The target, a glycosyltransferase family 2 protein from Bacillus: TEIKEKIIMKPFLSACLIVKNEEEMLGKCLESLRRVIEEIIVVDTGSTDSTKEIARQFTDKVYDFEWMNDFSEARNFAASKANGEWIIAIDADECVDPDNFKEAIKEIKFHQNKFNMYLVEITSFSGALGENTTVNQMPRIYVNDGTICYKRAIHEQLEAVEGGLRVSLSSLKVYHYGYLSNVVVKQDKKS

The starting design, a 63-residue minibinder: MLTDEEVKKIKKPKTFYFKATMQEMYEQLELAKKNGKAAMIDDLGKNEWNLHVAKNLELLLKQ

Here is the predicted structure of the unmutated complex.
Amino acid sequence: TEIKEKIIMKPFLSACLIVKNEEEMLGKCLESLRRVIEEIIVVDTGSTDSTKEIARQFTDKVYDFEWMNDFSEARNFAASKANGEWIIAIDADECVDPDNFKEAIKEIKFHQNKFNMYLVEITSFSGALGENTTVNQMPRIYVNDGTICYKRAIHEQLEAVEGGLRVSLSSLKVYHYGYLSNVVVKQDKKS
Amino acid sequence: MLTDEEVKKIKKPKTFYFKATMQEMYEQLELAKKNGKAAMIDDLGKNEWNLHVAKNLELLLKQ
């Protein structure tokens, strides 16, 4: 008879996703995360497709959140379920490279909490064959100690509610596929 | 706000004060990275910021 009791360790980083009708890409997103992140929180804001069923293949932390036209409330609800020392916000149509992710996390650990928020490099692919790219830096990684949360119902932004933001770039690269017409045609789904 | 030429000349850690939007400060972080420097920003509130720039990350973290 195997003893099943174990000490629950606090994860270093939790991934928080808010999702709605992402059955075509969510599996790829979560597969890219599963070997590099210990805790995944998925908050569904009203899916009518297989989105939640797919999420449950990767995590038991799948929650429903009634959409009230407030992205900040949904993102903060996801964060409230996270036990990690840090939170990363990832969109369902994004993927990471596991090796790059591991190296980025090692770097953040060595910063000794000098910074409380990090920008990540988002590469977005577009065009019929993914031939076009754009690159932007976006704030996605933040400390989970109650001092930072999302504000504003529209154009939600991470803001410090205590102590001020101390921001740097990370080496993390995130790949965004939501504009591709030949993988998941989301640019033309208008209802 | 710093230009490419001003950033390229930075050898020792320096701190700059700006009144700027958050997006403008993110652009300064990107400018520093583009020119091979390490940088961070401190939010002082009311669109006031410190930008810290150093030759590399090791020097930035010693501040």
């Amino acid at each position: 008879t195997e003893i099943k009791e174990k000490i629950i360790m606090k994860p270093f980083l939790s991934a928080c996703l808010i999702v709605k009708n992402e059955e075509e890409m969510l599996g790829k997103c979560l597969e890219s995360l599963r070997r590099v992140i210990e805790e995944i929180i998925v908050v569904d804001t009203g899916s009518t497709d297989s989105t939640k069923e797919i999420a449950r293949q990767f995590t038991d932390k799948v929650y429903d959140f009634e959409w009230m036209n407030d992205f900040s409330e949904a993102r903060n609800f996801a964060a409230s379920k996270a036990n990690g020392e840090w939170i990363i916000a990832i969109d369902a149509d994004e993927c990471v490279d596991p090796d790059n992710f591991k190296e980025a996390i090692k770097e953040i650990k060595f910063h000794q909490n000098k910074f409380n928020m990090y920008l990540v490099e988002i590469t977005s692919f577009s065009g019929a064959l993914g031939e076009n790219t754009t690159v932007n830096q976006m704030p996605r990684i933040y400390v989970n100690d109650g001092t930072i949360c999302y504000k504003r119902a529209i154009h939600e932004q991470l803001e410090a509610v205590e102590g001020g933001l101390r921001v740097s770039l990370s080496s993390l690269k995130v790949y965004h596929y939501g504009y591709l017409s030949n993988v998941v045609v989301k640019q033309d789904k208008k209802s | 706000m710093l230009t490419d030429e001003e950033v390229k000349k930075i050898k020792k850690p320096k701190t700059f004060y700006f009144k700027a939007t958050m997006q403008e400060m993110y652009e300064q972080l990107e400018l520093a990275k583009k020119n091979g420097k390490a940088a961070m920003i401190d939010d002082l509130g009311k669109n006031e910021w410190n930008l810290h720039v150093a030759k590399n990350l090791e020097l930035l973290l010693k501040q």

The site combines target strands, including the stretch from Arg166 to Leu169, with nearby loops and a helix bearing His111. The binder's second strand pairs with the target backbone at Leu165 and Val167. Its second helix lies against target Leu119, Gln137, Pro139 and Leu169, while its third reaches His111, Lys114 and Phe115. All structures and binding effects here are computed, so however plausible, none is a measurement.

The first variant changes binder Asp43 to Gln, and predicted affinity is far lower. Asp43, on the second strand, rests against target Leu165 and shares a backbone hydrogen bond with it. The variant cannot be placed reliably on the target, so no new contacts explain the loss.

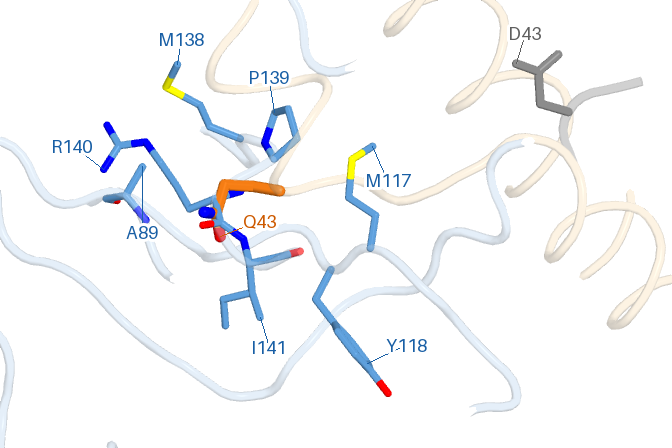
Asp43 to Gln, overlaid on the earlier pose, with the old side chain gray, the new one orange and target residues, including Met117, Met138 and Pro139, blue. Dashes in these pictures mark polar contacts in a single prediction; the text follows the consensus of the predictions, so the two can differ.

Changing binder Ile41 to Met makes the modelled interaction much weaker. Ile41 meets target Val167 through both backbone and side chain, whereas the Met version has no dependable pose. Isoleucine branches close to the backbone and favors strands, so flexible methionine may support the pairing less well.

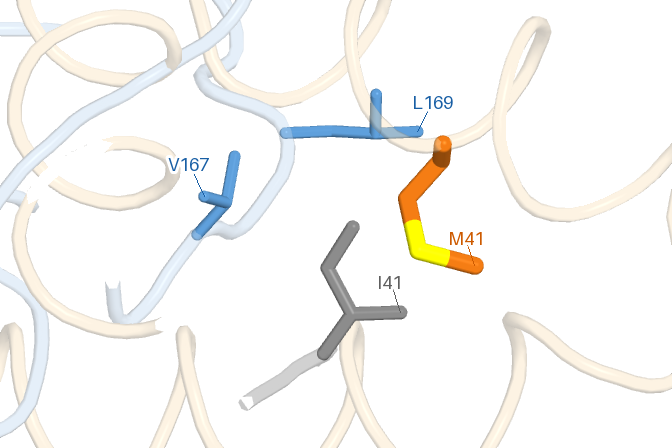
Ile41 to Met, overlaid on the earlier pose beside target Val167 and Leu169.

Binder Asp43 to Leu is far inferior by the score. A greasy side chain might seem a natural partner for target Leu165, but the binder's placement again becomes uncertain, leaving the cause open.

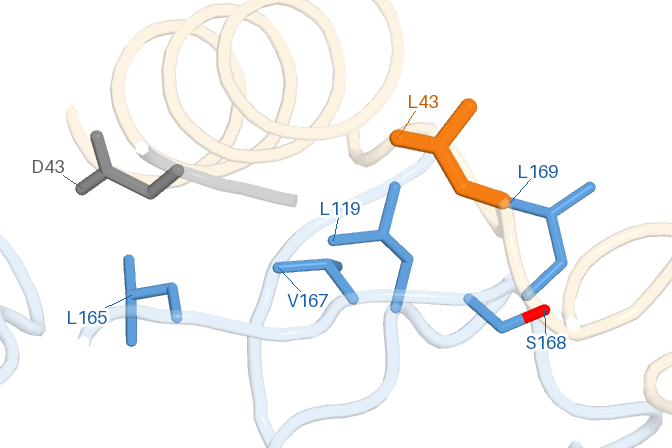
Asp43 to Leu, overlaid on the earlier pose with target Leu165, Val167 and Leu169.

On the same strand, binder Met40 to Val is expected to hurt. Met40 lies against target Phe115 and Arg166. Valine may be too short to reach both, though there is no trustworthy pose to confirm it. The starting design remains the best design so far.

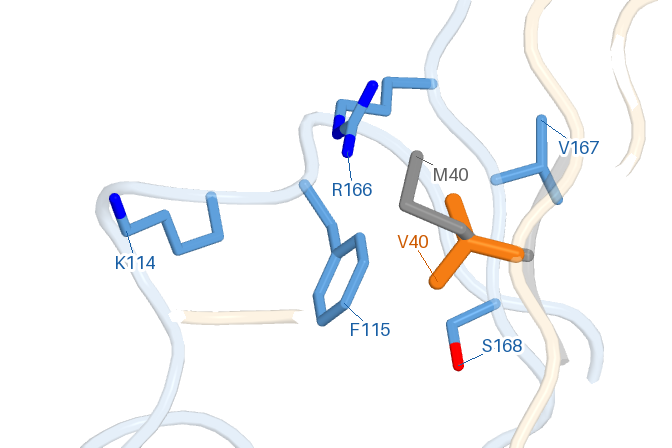
Met40 to Val, with target Phe115 and Arg166.

With binder Asp42 to Glu, predicted affinity is higher, and the mutation is carried forward. Asp42 only grazes target Leu165 and Arg166, and Glu42 grazes Leu165 alone. The side chain lengthens and keeps its charge, but these faint contacts do not explain the gain.

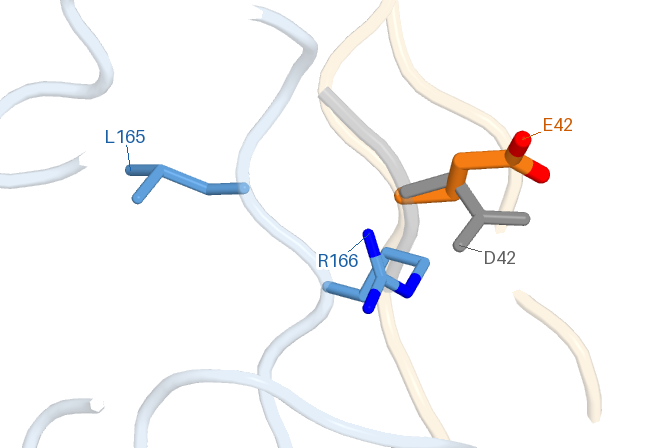
Asp42 to Glu, with target Leu165 and Arg166.

In the third helix, binder Leu57 to Glu strengthens the modelled interaction and is kept. Leucine simply leans on target His111, while glutamate also forms a hydrogen bond with it, suggesting that this histidine prefers a polar partner. Elsewhere, binder Met22 picks up target Gln157, and binder Leu60 leaves target Phe115.

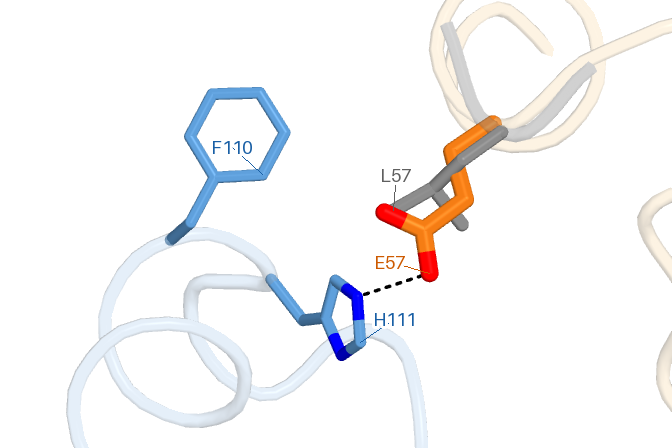
Leu57 to Glu, with target Phe110 and His111.

Binder Lys33 to Leu, in the second helix, gives much lower predicted affinity. Both side chains touch target Leu169, and binder Leu60 even regains target Phe115. The contacts offer no clear reason for the drop.

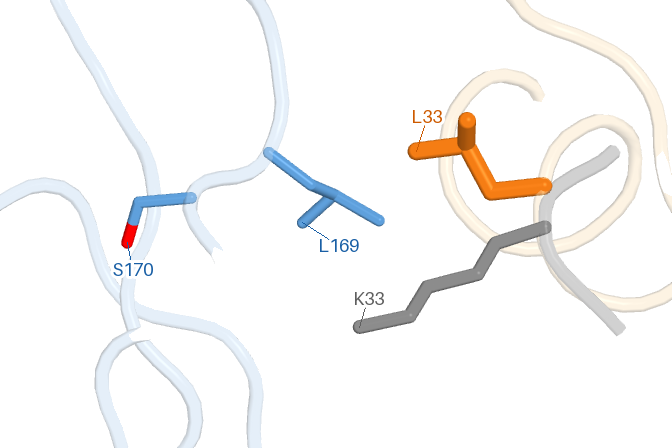
Lys33 to Leu, with target Leu169 and Ser170.

The modelled interaction gets weaker with binder Ile41 to Gly. The backbone hydrogen bond to target Val167 survives, but the side-chain packing disappears. Binder Trp49 now touches Val167, while contacts from binder Met22 to target Gln157 and binder Leu29 to target Ser168 are lost. Together with the methionine result, this suggests that isoleucine's shape matters.

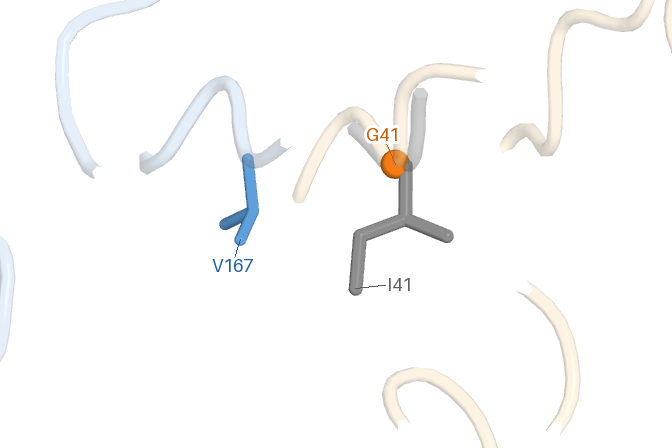
Ile41 to Gly, with target Val167.

Binder Glu42 to Tyr is expected to hurt badly. Glutamate hardly reaches target Leu165, yet this replacement leaves the binder without a reliable placement. So slight an original contact cannot account for the result.

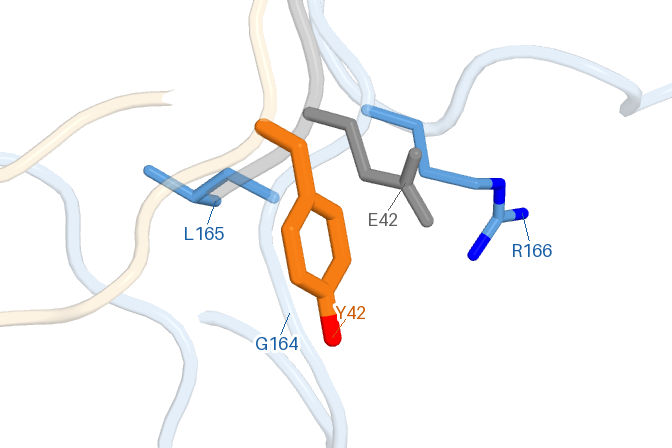
Glu42 to Tyr, with target Gly164, Leu165 and Arg166.

At the binder's C-terminus, Gln63 to Met is superior by the score and joins the best design so far. Hydrogen bonds from the backbone of binder residues 61 and 63 to target Lys114 are lost, and methionine only brushes that lysine. Binder Leu60 returns to target Phe115, so better hydrophobic packing nearby may outweigh the losses.

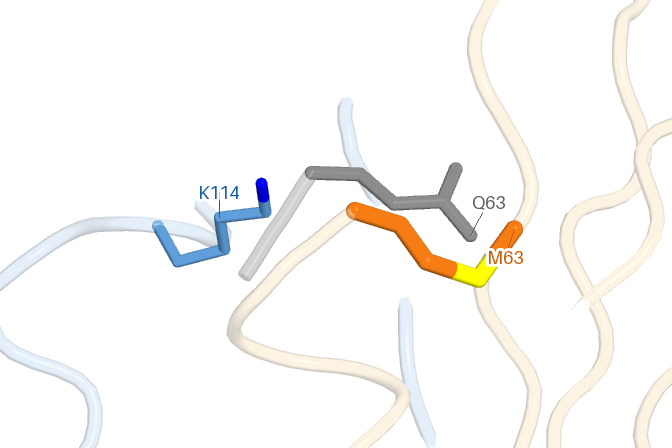
Gln63 to Met, with target Lys114.

Binder Glu30 to Arg, in the second helix, raises predicted affinity and is retained. Glutamate just rests on target Gln137. Arginine keeps that contact and adds hydrogen bonds to target Asn136 and the Gln137 backbone, probably because it is longer and can donate bonds where glutamate accepts them. Binder Asn-free helix contacts aside, binder Gln23 also gains a bond to target Gln157. The gain comes despite some lost packing by binder Leu29, Leu60 and Leu61, and despite binder Glu57 sitting near the like charge of target Glu107.

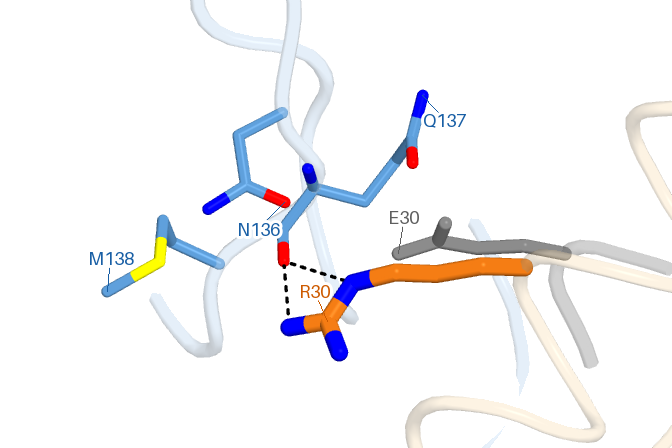
Glu30 to Arg, with target Asn136, Gln137 and Met138.

Earlier in that helix, binder Met22 to Pro is inferior by the score. Methionine touches target Gln157, whereas proline makes no lasting contact. The hydrogen bonds from binder Gln23 and Arg30 vanish too. Proline restricts the backbone and lacks an amide hydrogen, so it may disturb how this helix presents its side chains.

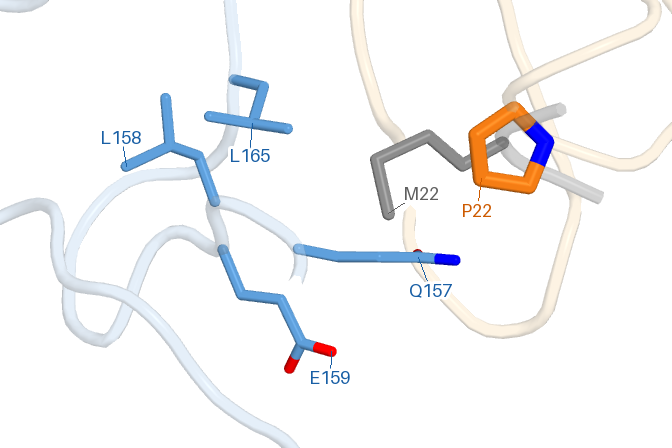
Met22 to Pro, with target Gln157, Leu158 and Leu165.

Binder Glu42 to Tyr, now in a design carrying Met63 and Arg30, leaves predicted affinity about the same and is not kept. The ring settles against target Phe115 and Arg166, and binder Met40 reaches target Lys114, without a net benefit. The contrast with its earlier outcome suggests that a mutation's effect depends on the rest of the interface.

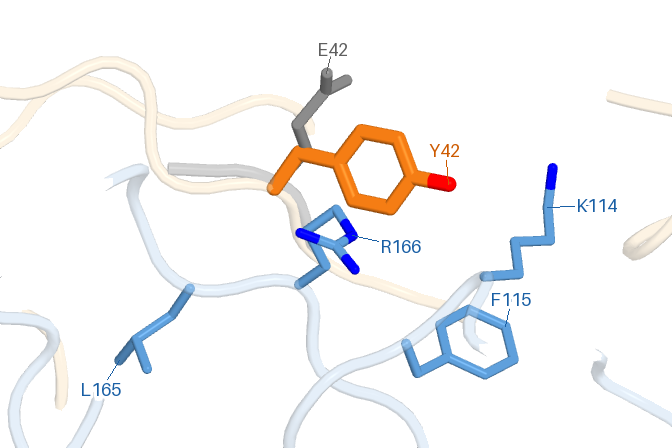
Glu42 to Tyr, with target Lys114, Phe115, Leu165 and Arg166.

A variant combining binder Gln23 to Lys, Ile41 to Glu and Glu42 to Phe makes the modelled interaction far weaker. Lys23 loses the hydrogen bond to target Gln157. Glu41 gives up target Val167 for Arg166, and Phe42 pairs with the backbone of target Leu165. The binder shifts, and its Arg30 loses its hydrogen bonds. Putting a charge at hydrophobic position 41 is a plausible cause, but the mutations cannot be judged separately here.

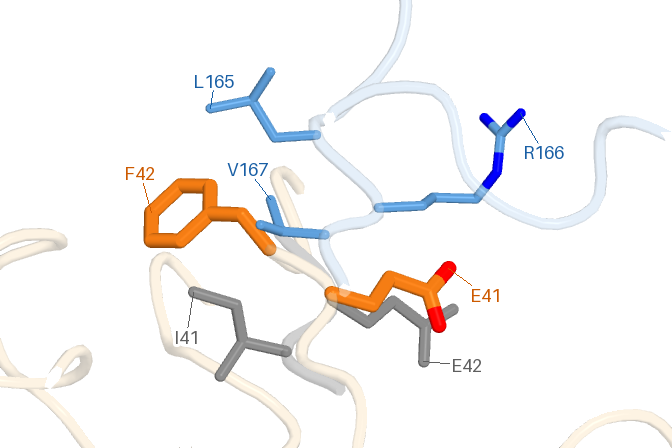
Ile41 to Glu and Glu42 to Phe, with target Leu165, Arg166 and Val167.

A variant combining binder Met22 to Val, Gln23 to Asn and Asp43 to Gln has higher predicted affinity, and all three are kept. The smaller Val22 and Asn23 preserve the packing and hydrogen bond, respectively, with target Gln157. Gln43 retains the contacts with target Gly164 and Leu165 and adds a hydrogen bond to the Leu165 backbone. Its amide, a donor that aspartate lacks, may contribute, but no single mutation can take the credit, and Gln43 alone fared very poorly in the starting design.

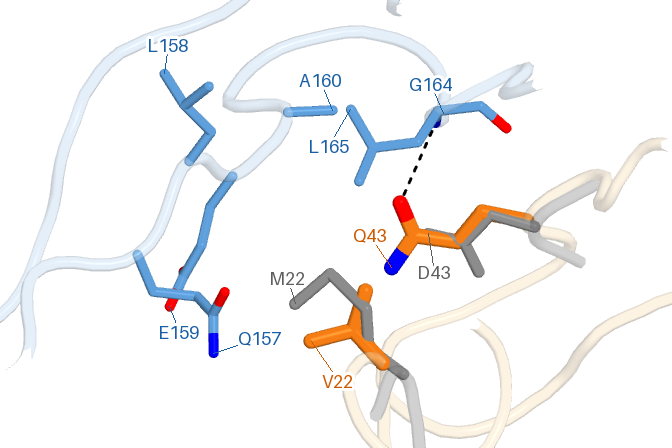
Asp43 to Gln and Met22 to Val, with target Gln157, Gly164 and Leu165.

Binder Glu57 to Gln is about level by the score, so glutamate stays. Glutamine keeps the hydrogen bond to target His111, though not the packing. This suggests that the advantage over leucine comes from hydrogen bonding and needs no negative charge.

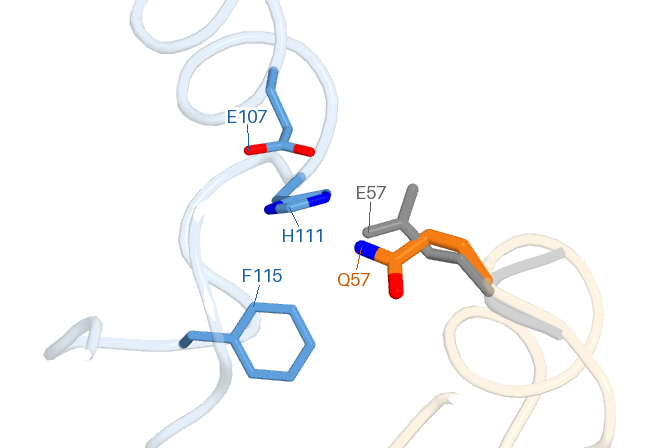
Glu57 to Gln, with target Glu107, His111 and Phe115.

Predicted affinity is essentially unchanged by binder Lys33 to Ala, and lysine stays. Lysine lies along target Gln137 and Leu169, while alanine scarcely reaches Leu169. That packing appears dispensable, so the earlier penalty probably reflects something about leucine, or the design it was in, more than the loss of lysine.

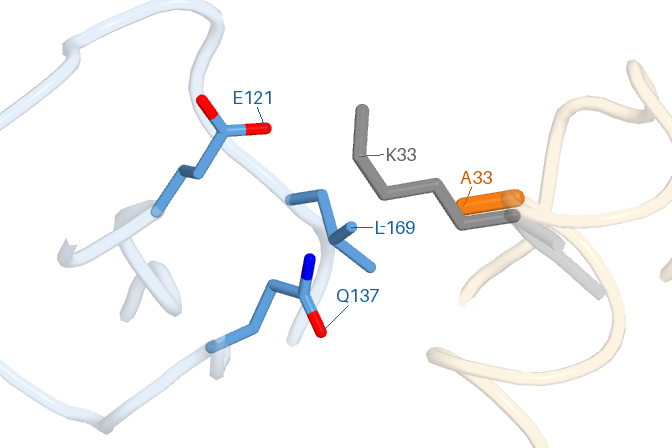
Lys33 to Ala, with target Glu121, Gln137 and Leu169.

The best design overall: MLTDEEVKKIKKPKTFYFKATVNEMYEQLRLAKKNGKAAMIEQLGKNEWNLHVAKNEELLLKM

It carries Met22 to Val, Gln23 to Asn, Glu30 to Arg, Asp42 to Glu, Asp43 to Gln, Leu57 to Glu and Gln63 to Met. Its predicted affinity is far higher than the starting design's, and its interface is modelled with confidence.

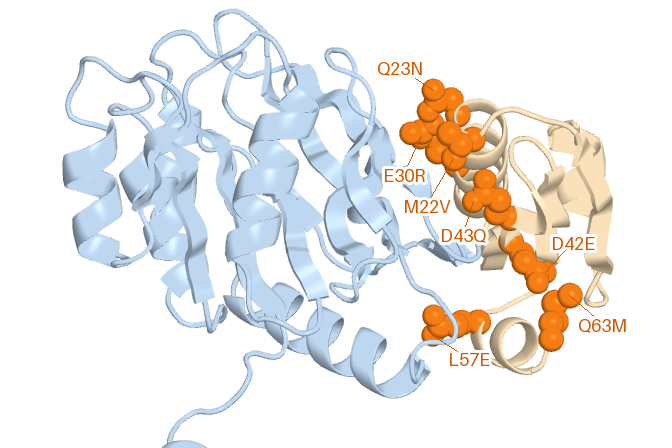
The final complex, with the target pale blue, the binder pale orange and side chains that differ from the start as orange spheres.

The predictions favor a binder strand paired with the backbone of target Leu165 and Val167. On that strand, they prefer branched, hydrophobic Ile41 against target Val167 and long Met40 across target Phe115 and Arg166. Binder Tyr26, Leu29 and Leu61 supply further hydrophobic contact, although no variant tests them. Around this core, the favored side chains make hydrogen bonds: Arg30 to target Asn136 and Gln137, and Glu or Gln at binder position 57 to target His111. Binder Val22 and Asn23 at target Gln157, with Gln43 at target Leu165, are favored as a set.

The predictions argue against Met or Gly at binder position 41, and probably a charge there, as well as Val at 40, Pro at 22 and Leu at 33 or 43. Positions 42 and 43 depend on their surroundings, so a side chain at either is best judged in the design that will carry it.